The target was a NarL family DNA-binding response regulator from Anoxybacillus, with a truncated N-terminal REC domain.

Target sequence: MLNQHHGYEYIYSISFDILIMHIPILDTKTLEWVRRSKRQSPIIHFILICPCYYPAVVSTAYEAGVSAIVTSEIFKTQFPNILQQVANGQTLFLIEQQPPLCKLNDTEIRILQMVSNDFTNRQISEKLNISKRTVERHLSSCFEKLGAHSRAGAIAAAMRLKLIE

Starting nanobody, numbered sequentially along the chain: DVQLVESGGGLVQPGGSLRLSCAASGFISSIKLMGWFRQAPGKEREFIGAINIGKNILFYAVSVKGRFTISRDNSKNTLYLQMNSLRPEDTAVYYCAATEDEWPFDDFEYAYWGQGTLVTVSS

In silico complex, binder last:
């Protein structure tokens, strides 16, 4: 059995080496934990139940060793089929191109647009009349929602999704 | 070049089923991903699902998972879309698409397209 680093752990089925994780926001830290766990126990199949994520993170999830990403509704209705597919070695990713629950809010979009125009966090803080710490919190939220590891990555993801520019 | 030819479209009643086929020919050895899109009149093209051939990965739009199934016959280089429990909202031109890229879900990233096959769901 693998330890859950992000507060989500479920032990599932004695006859399968399948770990099902409920993930509110799919971020790079979660995927890195999966990668390390997969190296330690390669026979474990990871199924992530995530209410929202952008398609750009799917390749990273595959490379980390994730066997499936599904929504809570689909998992509830198709549970036996999904388990059988994963147990048989099938990789399955559901794609929602406009996930409604993890959309960036207007402030996050505005901050990302300023970042794309080479504004520093201090300049954004001054322009929006909010603390630098608040700017940093908004950017951290953007990075998690976009599956990005850097400012450049976040801008690229936001442009691909047509959220800015 | 790669050629894609869809077939199997037609008129079907609500609740019915259709199976679409996409025959691929030409320089298909470089193709990594084959998939299905659809476009209703006046709407943007919508991703339905795809298969990554070499990695054996299935992708489905959330809106169609459970009703539509993608499969491939490697011996005939043919991609299938089995559509069950069809609704009037599924009325569209269905396109087969292919790419040398591994992870695209946006239509602009697919290099090769069929001409489409019309599916009409009407009582």
């Amino acid at each position: 059995m693998l330890n859950q680093h992000h507060g989500y752990e479920y032990i599932y089925s004695i006859s399968f080496d399948i770990l099902i994780m409920h993930i509110p926001i799919l971020d790079t830290k979660t995927l890195e934990w999966v990668r390390r766990s997969k190296r330690q126990s390669p026979i474990i199949h990871f199924i992530l139940i995530c209410p929202c994520y952008y398609p750009a993170v799917v390749s990273t999830a595959y490379e980390a060793g994730v066997s499936a990403i599904v929504t809570s509704e689909i998992f509830k209705t198709q549970f036996p089929n999904i388990l059988q597919q994963v147990a048989n070695g099938q990789t399955l990713f559901l794609i929602e191109q406009q996930p409604p629950l993890c959309k960036l809010n207007d402030t996050e979009i505005r901050i990302l647009q300023m970042v794309s125009n080479d504004f520093t966090n201090r300049q954004i803080s001054e322009k929006l009349n909010i603390s630098k710490r608040t700017v940093e919190r908004h950017l951290s939220s953007c990075f998690e929602k976009l599956g990005a590891h850097s400012r450049a990555g976040a801008i690229a993801a936001a442009m691909r999704l047509k959220l800015i520019e | 070049d790669v050629q894609l030819v869809e077939s199997g479209g037609g008129l079907v009643q609500p609740g019915g089923s259709l199976r679409l086929s996409c025959a691929a020919s030409g320089f298909i050895s470089s193709i990594k991903l084959m998939g299905w899109f659809r476009q209703a009149p006046g709407k943007e093209r919508e991703f339905i699902g795809a298969i990554n051939i070499g990695k054996n990965i299935l992708f489905y739009a959330v809106s169609v998972k459970g009703r539509f199934t993608i499969s491939r016959d490697n011996s005939k280089n043919t991609l299938y879309l089995q559509m069950n429990s069809l609704r009037p909202e599924d009325t569209a031109v269905y396109y087969c698409a292919a790419t040398e890229d591994e992870w695209p879900f946006d239509d602009f990233e697919y290099a090769y397209w069929g001409q489409g096959t019309l599916v009409t769901v009407s009582s």

All structures and binding outcomes here were predicted, not measured.

## Mutant 1: Ile57 to Phe, Phe105 to Asn

In the starting design, the first reference, CDR2's Ile57 packed against target Tyr62, Thr91 and Phe93. CDR3's Phe105 lay against target Pro55 and Ile95 and made a backbone hydrogen bond to Gln97. For this pair, the model expected binding to fall sharply. No reliable pose emerged. Crowding at 57 or loss of the ring at 105 could have been responsible.

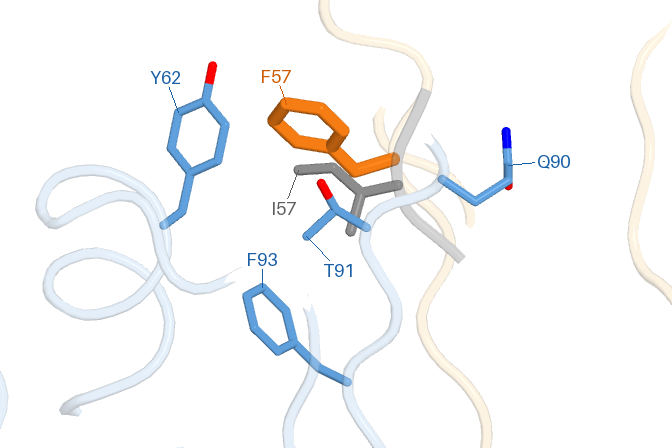
Ile57 to Phe near target Tyr62, Thr91 and Phe93, with the old side chain gray, the new one orange and target residues blue. Here and below, any dashes link polar atoms that lie close in one sampled model; the description keeps to bonds found in a majority of the models.

## Mutant 2: Ile57 to Leu, Phe105 to Gly

The same binder positions changed, one facing target Tyr62, Thr91 and Phe93, the other Pro55, Ile95 and Gln97. The takeaway was that predicted binding deteriorated badly, again without a trustworthy pose. Leucine preserves size and hydrophobicity while glycine removes a whole side chain, making 105 the likelier cause, though neither substitution was isolated.

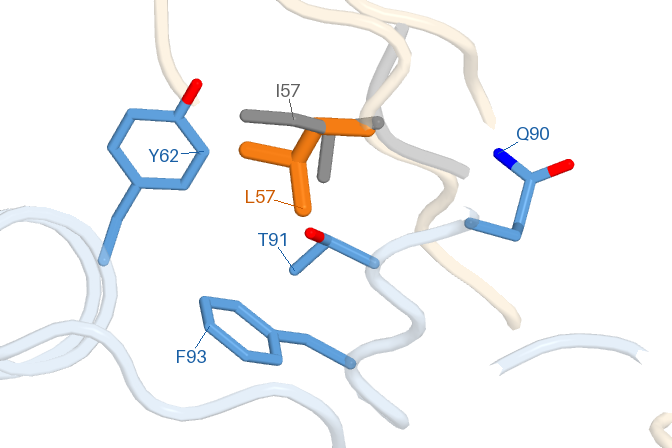
Ile57 to Leu beside target Tyr62, Thr91 and Phe93.

## Mutant 3: Leu58 to Tyr, Trp103 to Phe

CDR2's Leu58 touched target Gln90 and paired its backbone with Thr91 and Phe93. CDR3's Trp103 rested on target helix residues Val58, Ser59 and Tyr62. With both substitutions included, the binder was predicted to outbind the reference, and it took over that role.

Both new residues kept those contacts. Binder Asn56 traded its backbone hydrogen bond to target Gln90 for packing there and a bond to Gly89's backbone. Tyrosine may have covered Gln90 better, or the smaller phenylalanine may have suited the helix; the credit could not be divided.

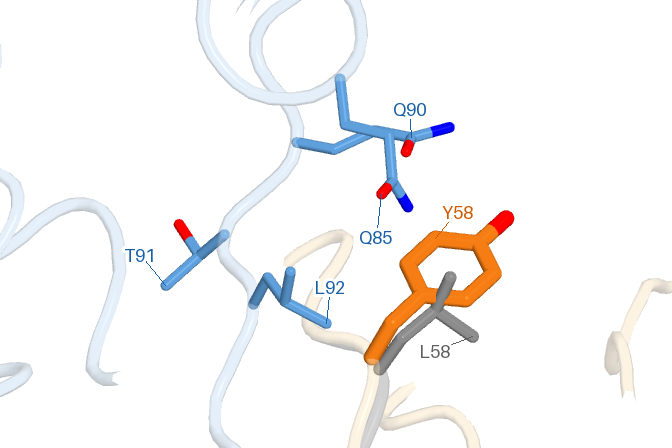
Leu58 to Tyr with target Gln85, Gln90, Thr91 and Leu92.

## Mutant 4: Asp106 to Glu

Asp106 in CDR3 hydrogen-bonded to target Gln97. For glutamate, the model expected binding to hold, and the reference stayed. The longer side chain lost that bond and only grazed target Arg160, while binder Lys65 lost its bond to target Gln78. Neither bond seemed essential.

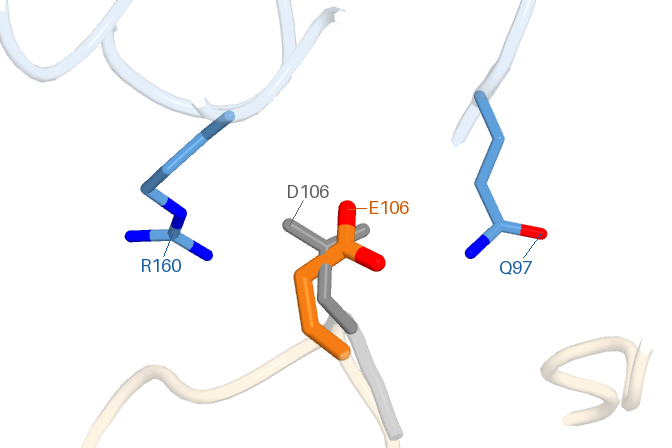
Asp106 to Glu near target Gln97 and Arg160.

## Mutant 5: Phe59 to Met, Asp106 to Gly

CDR2's Phe59 sat against target Phe93 and Ile95, and binder Asp106 bonded to target Gln97. The upshot was a steep drop in predicted binding. The complex could not be modelled confidently. Flexible methionine may have replaced a flat ring poorly, although glycine could also have loosened CDR3.

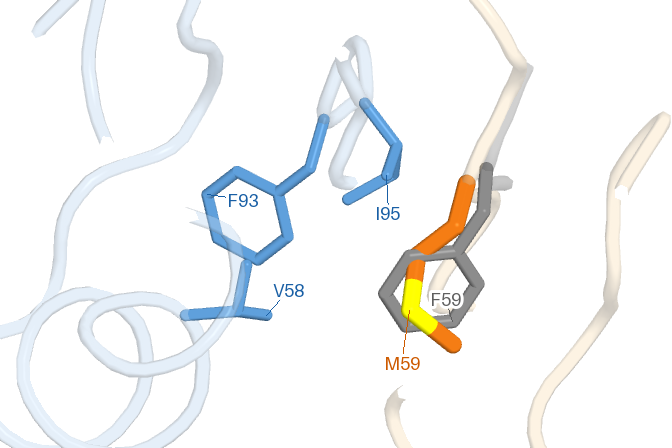
Phe59 to Met beside target Val58, Phe93 and Ile95.

## Mutant 6: Tyr58 to Leu, Phe105 to Tyr

Binder Tyr58 covered target Gln90, and binder Phe105 touched target Pro55 and Ile95. Carrying these substitutions, the nanobody was expected to underperform the reference.

Leu58 kept the backbone pairing but lost target Gln90, Tyr105 lost target Ile95, and binder Phe103 lost target Val58. The thinner packing plausibly explained the decline, with the added hydroxyl at 105 perhaps ill suited to a nonpolar patch.

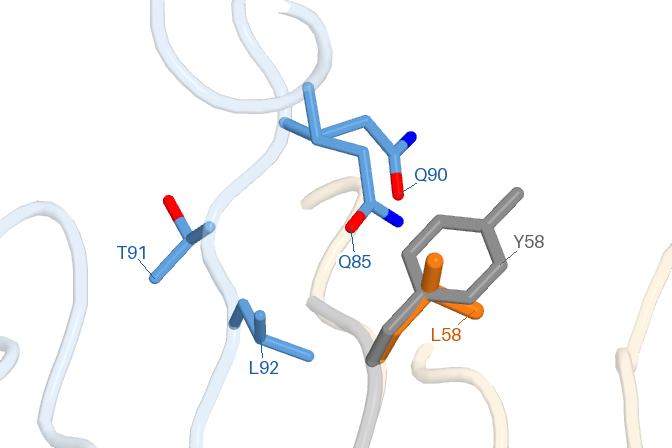
Tyr58 to Leu with target Gln85, Gln90, Thr91 and Leu92.

## Mutant 7: Phe59 to Tyr, Phe103 to His

Binder Phe59 contacted target Phe93 and Ile95, while binder Phe103 met target Val58, Ser59 and Tyr62. For these substitutions, the model expected binding to plummet, and it found no dependable pose. Both put polar atoms into largely hydrophobic contacts, suggesting that aromaticity alone was insufficient at one or both sites.

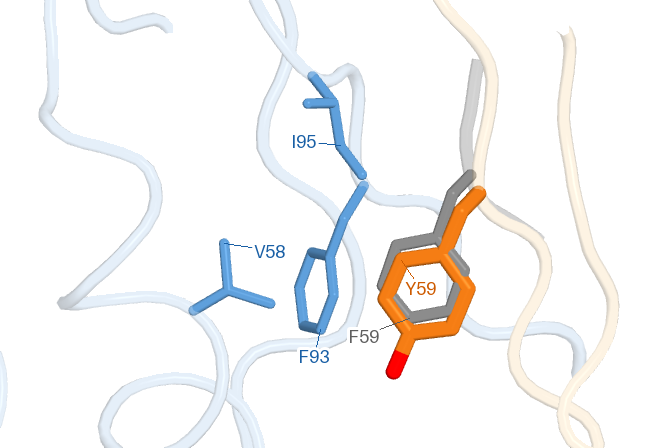
Phe59 to Tyr near target Val58, Phe93 and Ile95.

## Mutant 8: Pro104 to Ala

Pro104 in CDR3 had no consistent target contact. The takeaway here was that predicted binding improved, so Ala104 joined the reference.

Alanine made no lasting contact either, and binder Lys65 lost its hydrogen bond to target Gln78, so contacts did not explain the gain. Removing proline's backbone restraint may have helped the flanking phenylalanines settle.

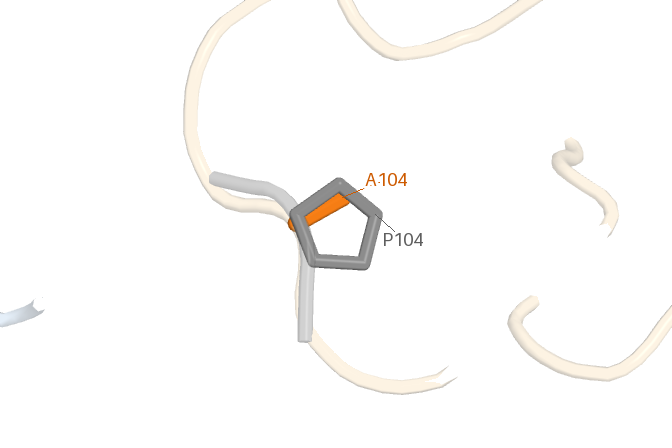
Pro104 to Ala, with no target residue close enough to draw.

## Mutant 9: Tyr58 to Glu, Asp106 to Thr

Binder Tyr58 lay on target Gln90 and paired with Thr91 and Phe93. In this reference, binder Asp106 only brushed target Gln97 and Arg160. With both replaced, the binder was predicted to trail the reference by a wide margin.

The pose changed: Glu58 paired its backbone with target His22, and Thr106 touched target Ile14. Glutamate, charged and less inclined to form strands, may have destabilized the original pairing.

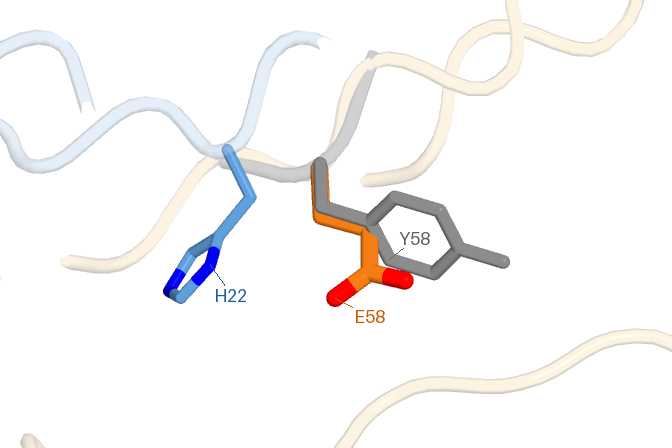
Tyr58 to Glu near target His22, with the old binder laid onto the new pose.

## Mutant 10: Glu100 to Arg, Asp101 to Arg

Neither acidic CDR3 residue touched the target consistently. For the double arginine, the model expected binding to rise, and this mutant became the reference. Neither arginine found a steady partner, so direct contacts offered no explanation. Reversing two charges might have improved long-range electrostatics or the loop's shape.

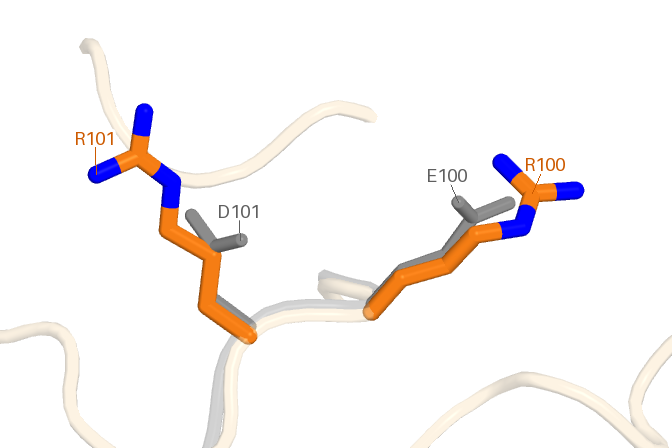
Glu100 to Arg and Asp101 to Arg, with no target residue near enough to show.

## Mutant 11: Asn56 to Ser, Phe108 to Leu

CDR2's Asn56 bonded to the backbones of target Gly89 and Thr91 and leaned on Gln90. CDR3's Phe108 grazed target Arg160. In short, predicted binding held steady, and the reference stood.

Ser56 kept only the backbone bond to Thr91, Leu108 brushed target Lys162, and binder Asp106 lost its bond to target Gln97. The backbone at 56 perhaps mattered more than its side chain.

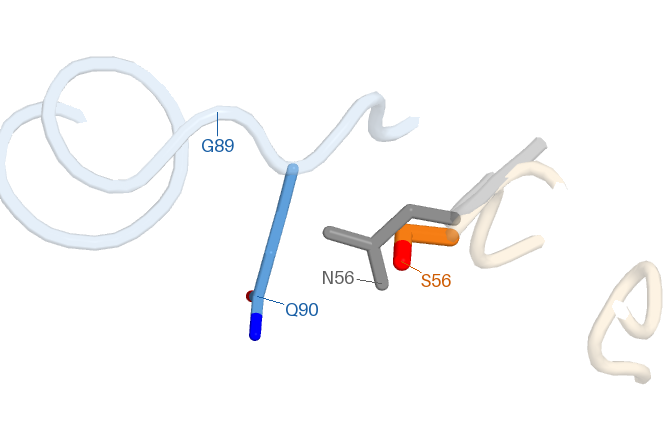
Asn56 to Ser beside target Gly89 and Gln90.

## Mutant 12: Phe108 to Asn

Binder Phe108 made only glancing contact with target Arg160. With asparagine there, the binder was predicted to track the reference closely, and the substitution was not kept. Asn108 had no persistent contact, suggesting that the ring had contributed little.

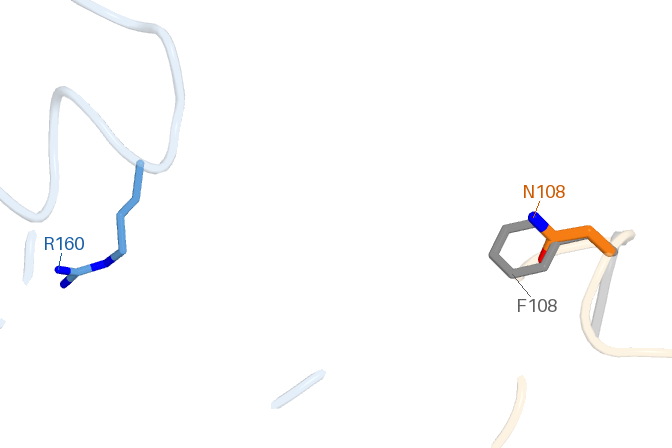
Phe108 to Asn near target Arg160.

## Mutant 13: Lys55 to Tyr, Glu109 to Asp

CDR2's Lys55 rested against target Tyr62, whereas CDR3's Glu109 had no regular partner. For this pair, the model expected binding to fall steeply. No convincing pose remained. Suspicion fell on 55, where a rigid ring may not fit as lysine's flexible chain did, but an indirect effect from 109 remained possible.

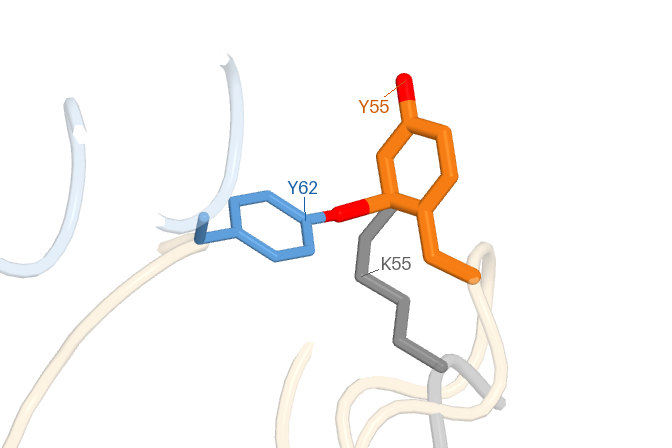
Lys55 to Tyr beside target Tyr62.

## Mutant 14: Ile57 to Leu, Tyr58 to Ile

Binder Ile57 touched target Tyr62, Thr91 and Phe93, and its neighbor Tyr58 covered target Gln90. The takeaway for these two was that predicted binding deteriorated.

Yet their contacts survived, and Ile58 added target Leu92. Binder Asn56 also gained a backbone bond to target Gln90, and binder Phe105 reached target Val58. Contacts therefore did not explain the loss; isoleucine's shape at 57 or the ring at 58 may simply have fitted better.

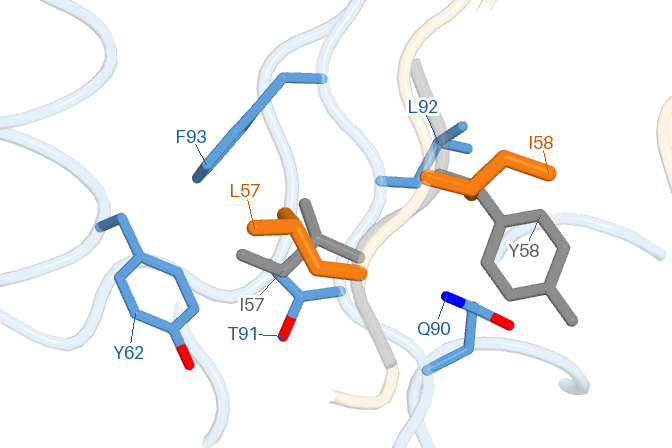
Ile57 to Leu and Tyr58 to Ile with target Tyr62, Gln90, Thr91, Leu92 and Phe93.

## Mutant 15: Tyr58 to Phe, Phe105 to Leu

Binder Tyr58 lay against target Gln90, while binder Phe105 met target Pro55 and Ile95 and made a backbone bond to Gln97. With these substitutions in place, the binder was expected to fall far short of the reference.

Phe58 preserved tyrosine's contacts. Leu105 still touched Pro55 and Ile95, but both it and binder Asp106 lost their bonds to Gln97. That pointed toward 105, whose ring may have held the loop in position, without excluding a role for the hydroxyl at 58.

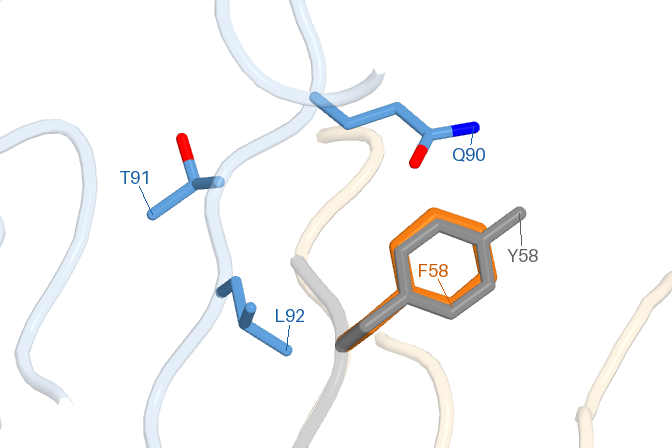
Tyr58 to Phe near target Gln90, Thr91 and Leu92.

## Mutant 16: Tyr58 to Trp

Binder Tyr58 packed against target Gln90 and paired with Thr91 and Phe93. For tryptophan, the model expected binding to hold, so tyrosine stayed. All those contacts persisted, suggesting that the site had room for a larger aromatic but gained nothing from it.

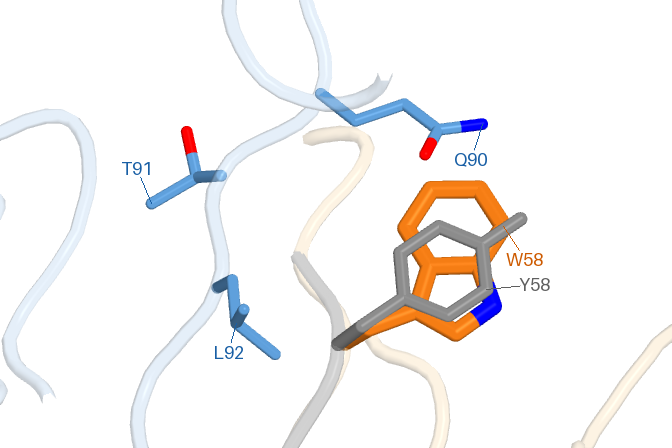
Tyr58 to Trp beside target Gln90, Thr91 and Leu92.

## Mutant 17: Phe59 to Ser

Binder Phe59 covered target Phe93 and Ile95. The upshot for serine was weaker predicted binding.

Ser59 scarcely reached either residue. Binder Phe103 and Phe105 picked up target Phe93 and Val58, respectively, while binder Lys55 lost target Tyr62. This rearrangement apparently could not replace the ring's hydrophobic packing.

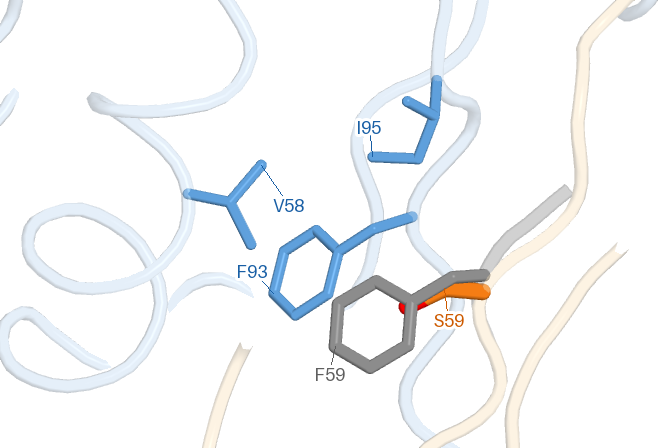
Phe59 to Ser with target Val58, Phe93 and Ile95.

## Mutant 18: Asp106 to Gly, Phe108 to Val

Binder Asp106 hydrogen-bonded to target Gln97, and binder Phe108 skimmed target Arg160. With both substituted, the binder was predicted to keep pace with the reference, which stayed unchanged.

Gly106 only grazed Gln97, Val108 had no stable contact, and binder Phe105 gained target Val58. Tolerance of glycine here suggested that Phe59 to Met drove the decline in mutant 5, although the backgrounds differed.

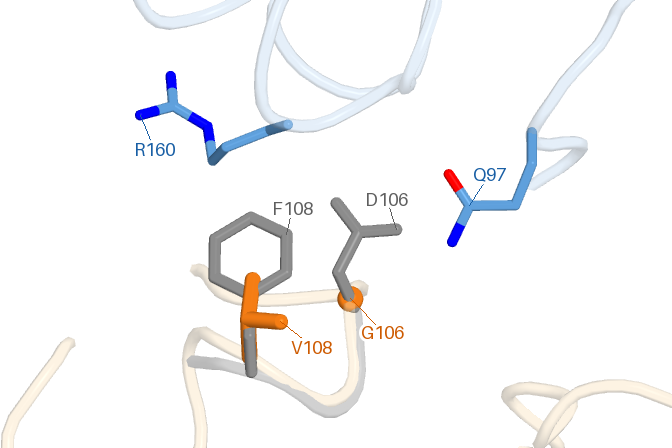
Asp106 to Gly and Phe108 to Val near target Gln97 and Arg160.

The best design overall was mutant 10, predicted to bind far better than the start, with a confidently modelled interface. It carried Leu58 to Tyr, Glu100 to Arg, Asp101 to Arg, Trp103 to Phe and Pro104 to Ala.

Final sequence: DVQLVESGGGLVQPGGSLRLSCAASGFISSIKLMGWFRQAPGKEREFIGAINIGKNIYFYAVSVKGRFTISRDNSKNTLYLQMNSLRPEDTAVYYCAATRREFAFDDFEYAYWGQGTLVTVSS

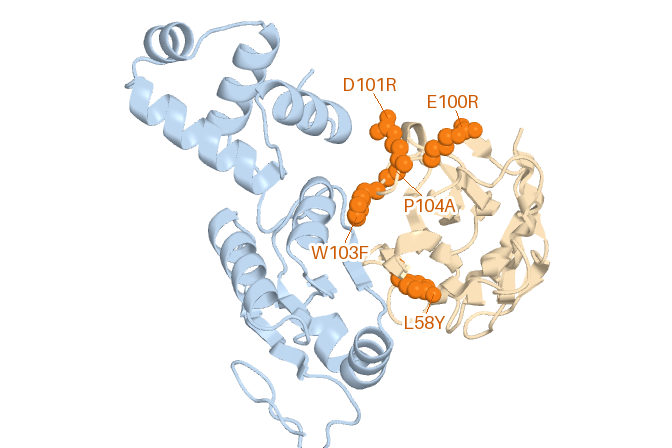
The final complex, with the target pale blue, the binder pale orange and side chains differing from the start as orange spheres.

Against this target, the predictions favored a binder that paired backbones with the strand from Thr91 to Ile95, using nanobody positions 56, 58, 60 and 62. Framework residues Phe47, Tyr60, Val62 and Lys65 added packing along that strand but were never varied.

The preferred side chains were isoleucine at 57 against target Tyr62 and Phe93, tyrosine or tryptophan at 58 over target Gln90, and phenylalanine at 59 on target Phe93 and Ile95. In CDR3, the predictions favored phenylalanine at 103 on the target helix and at 105 against target Pro55 and Ile95. Lys55 also seemed worth keeping, though the evidence for 55, 57, 103 and 105 came only from paired substitutions. Away from direct contact, alanine at 104 and the arginine pair at 100 and 101 improved predicted binding, while the side chains at 56, 106 and 108 appeared more forgiving.

The predictions argued against glutamate or aliphatic residues at 58, and against trading the phenylalanines at 59, 103 and 105 for smaller or more polar side chains.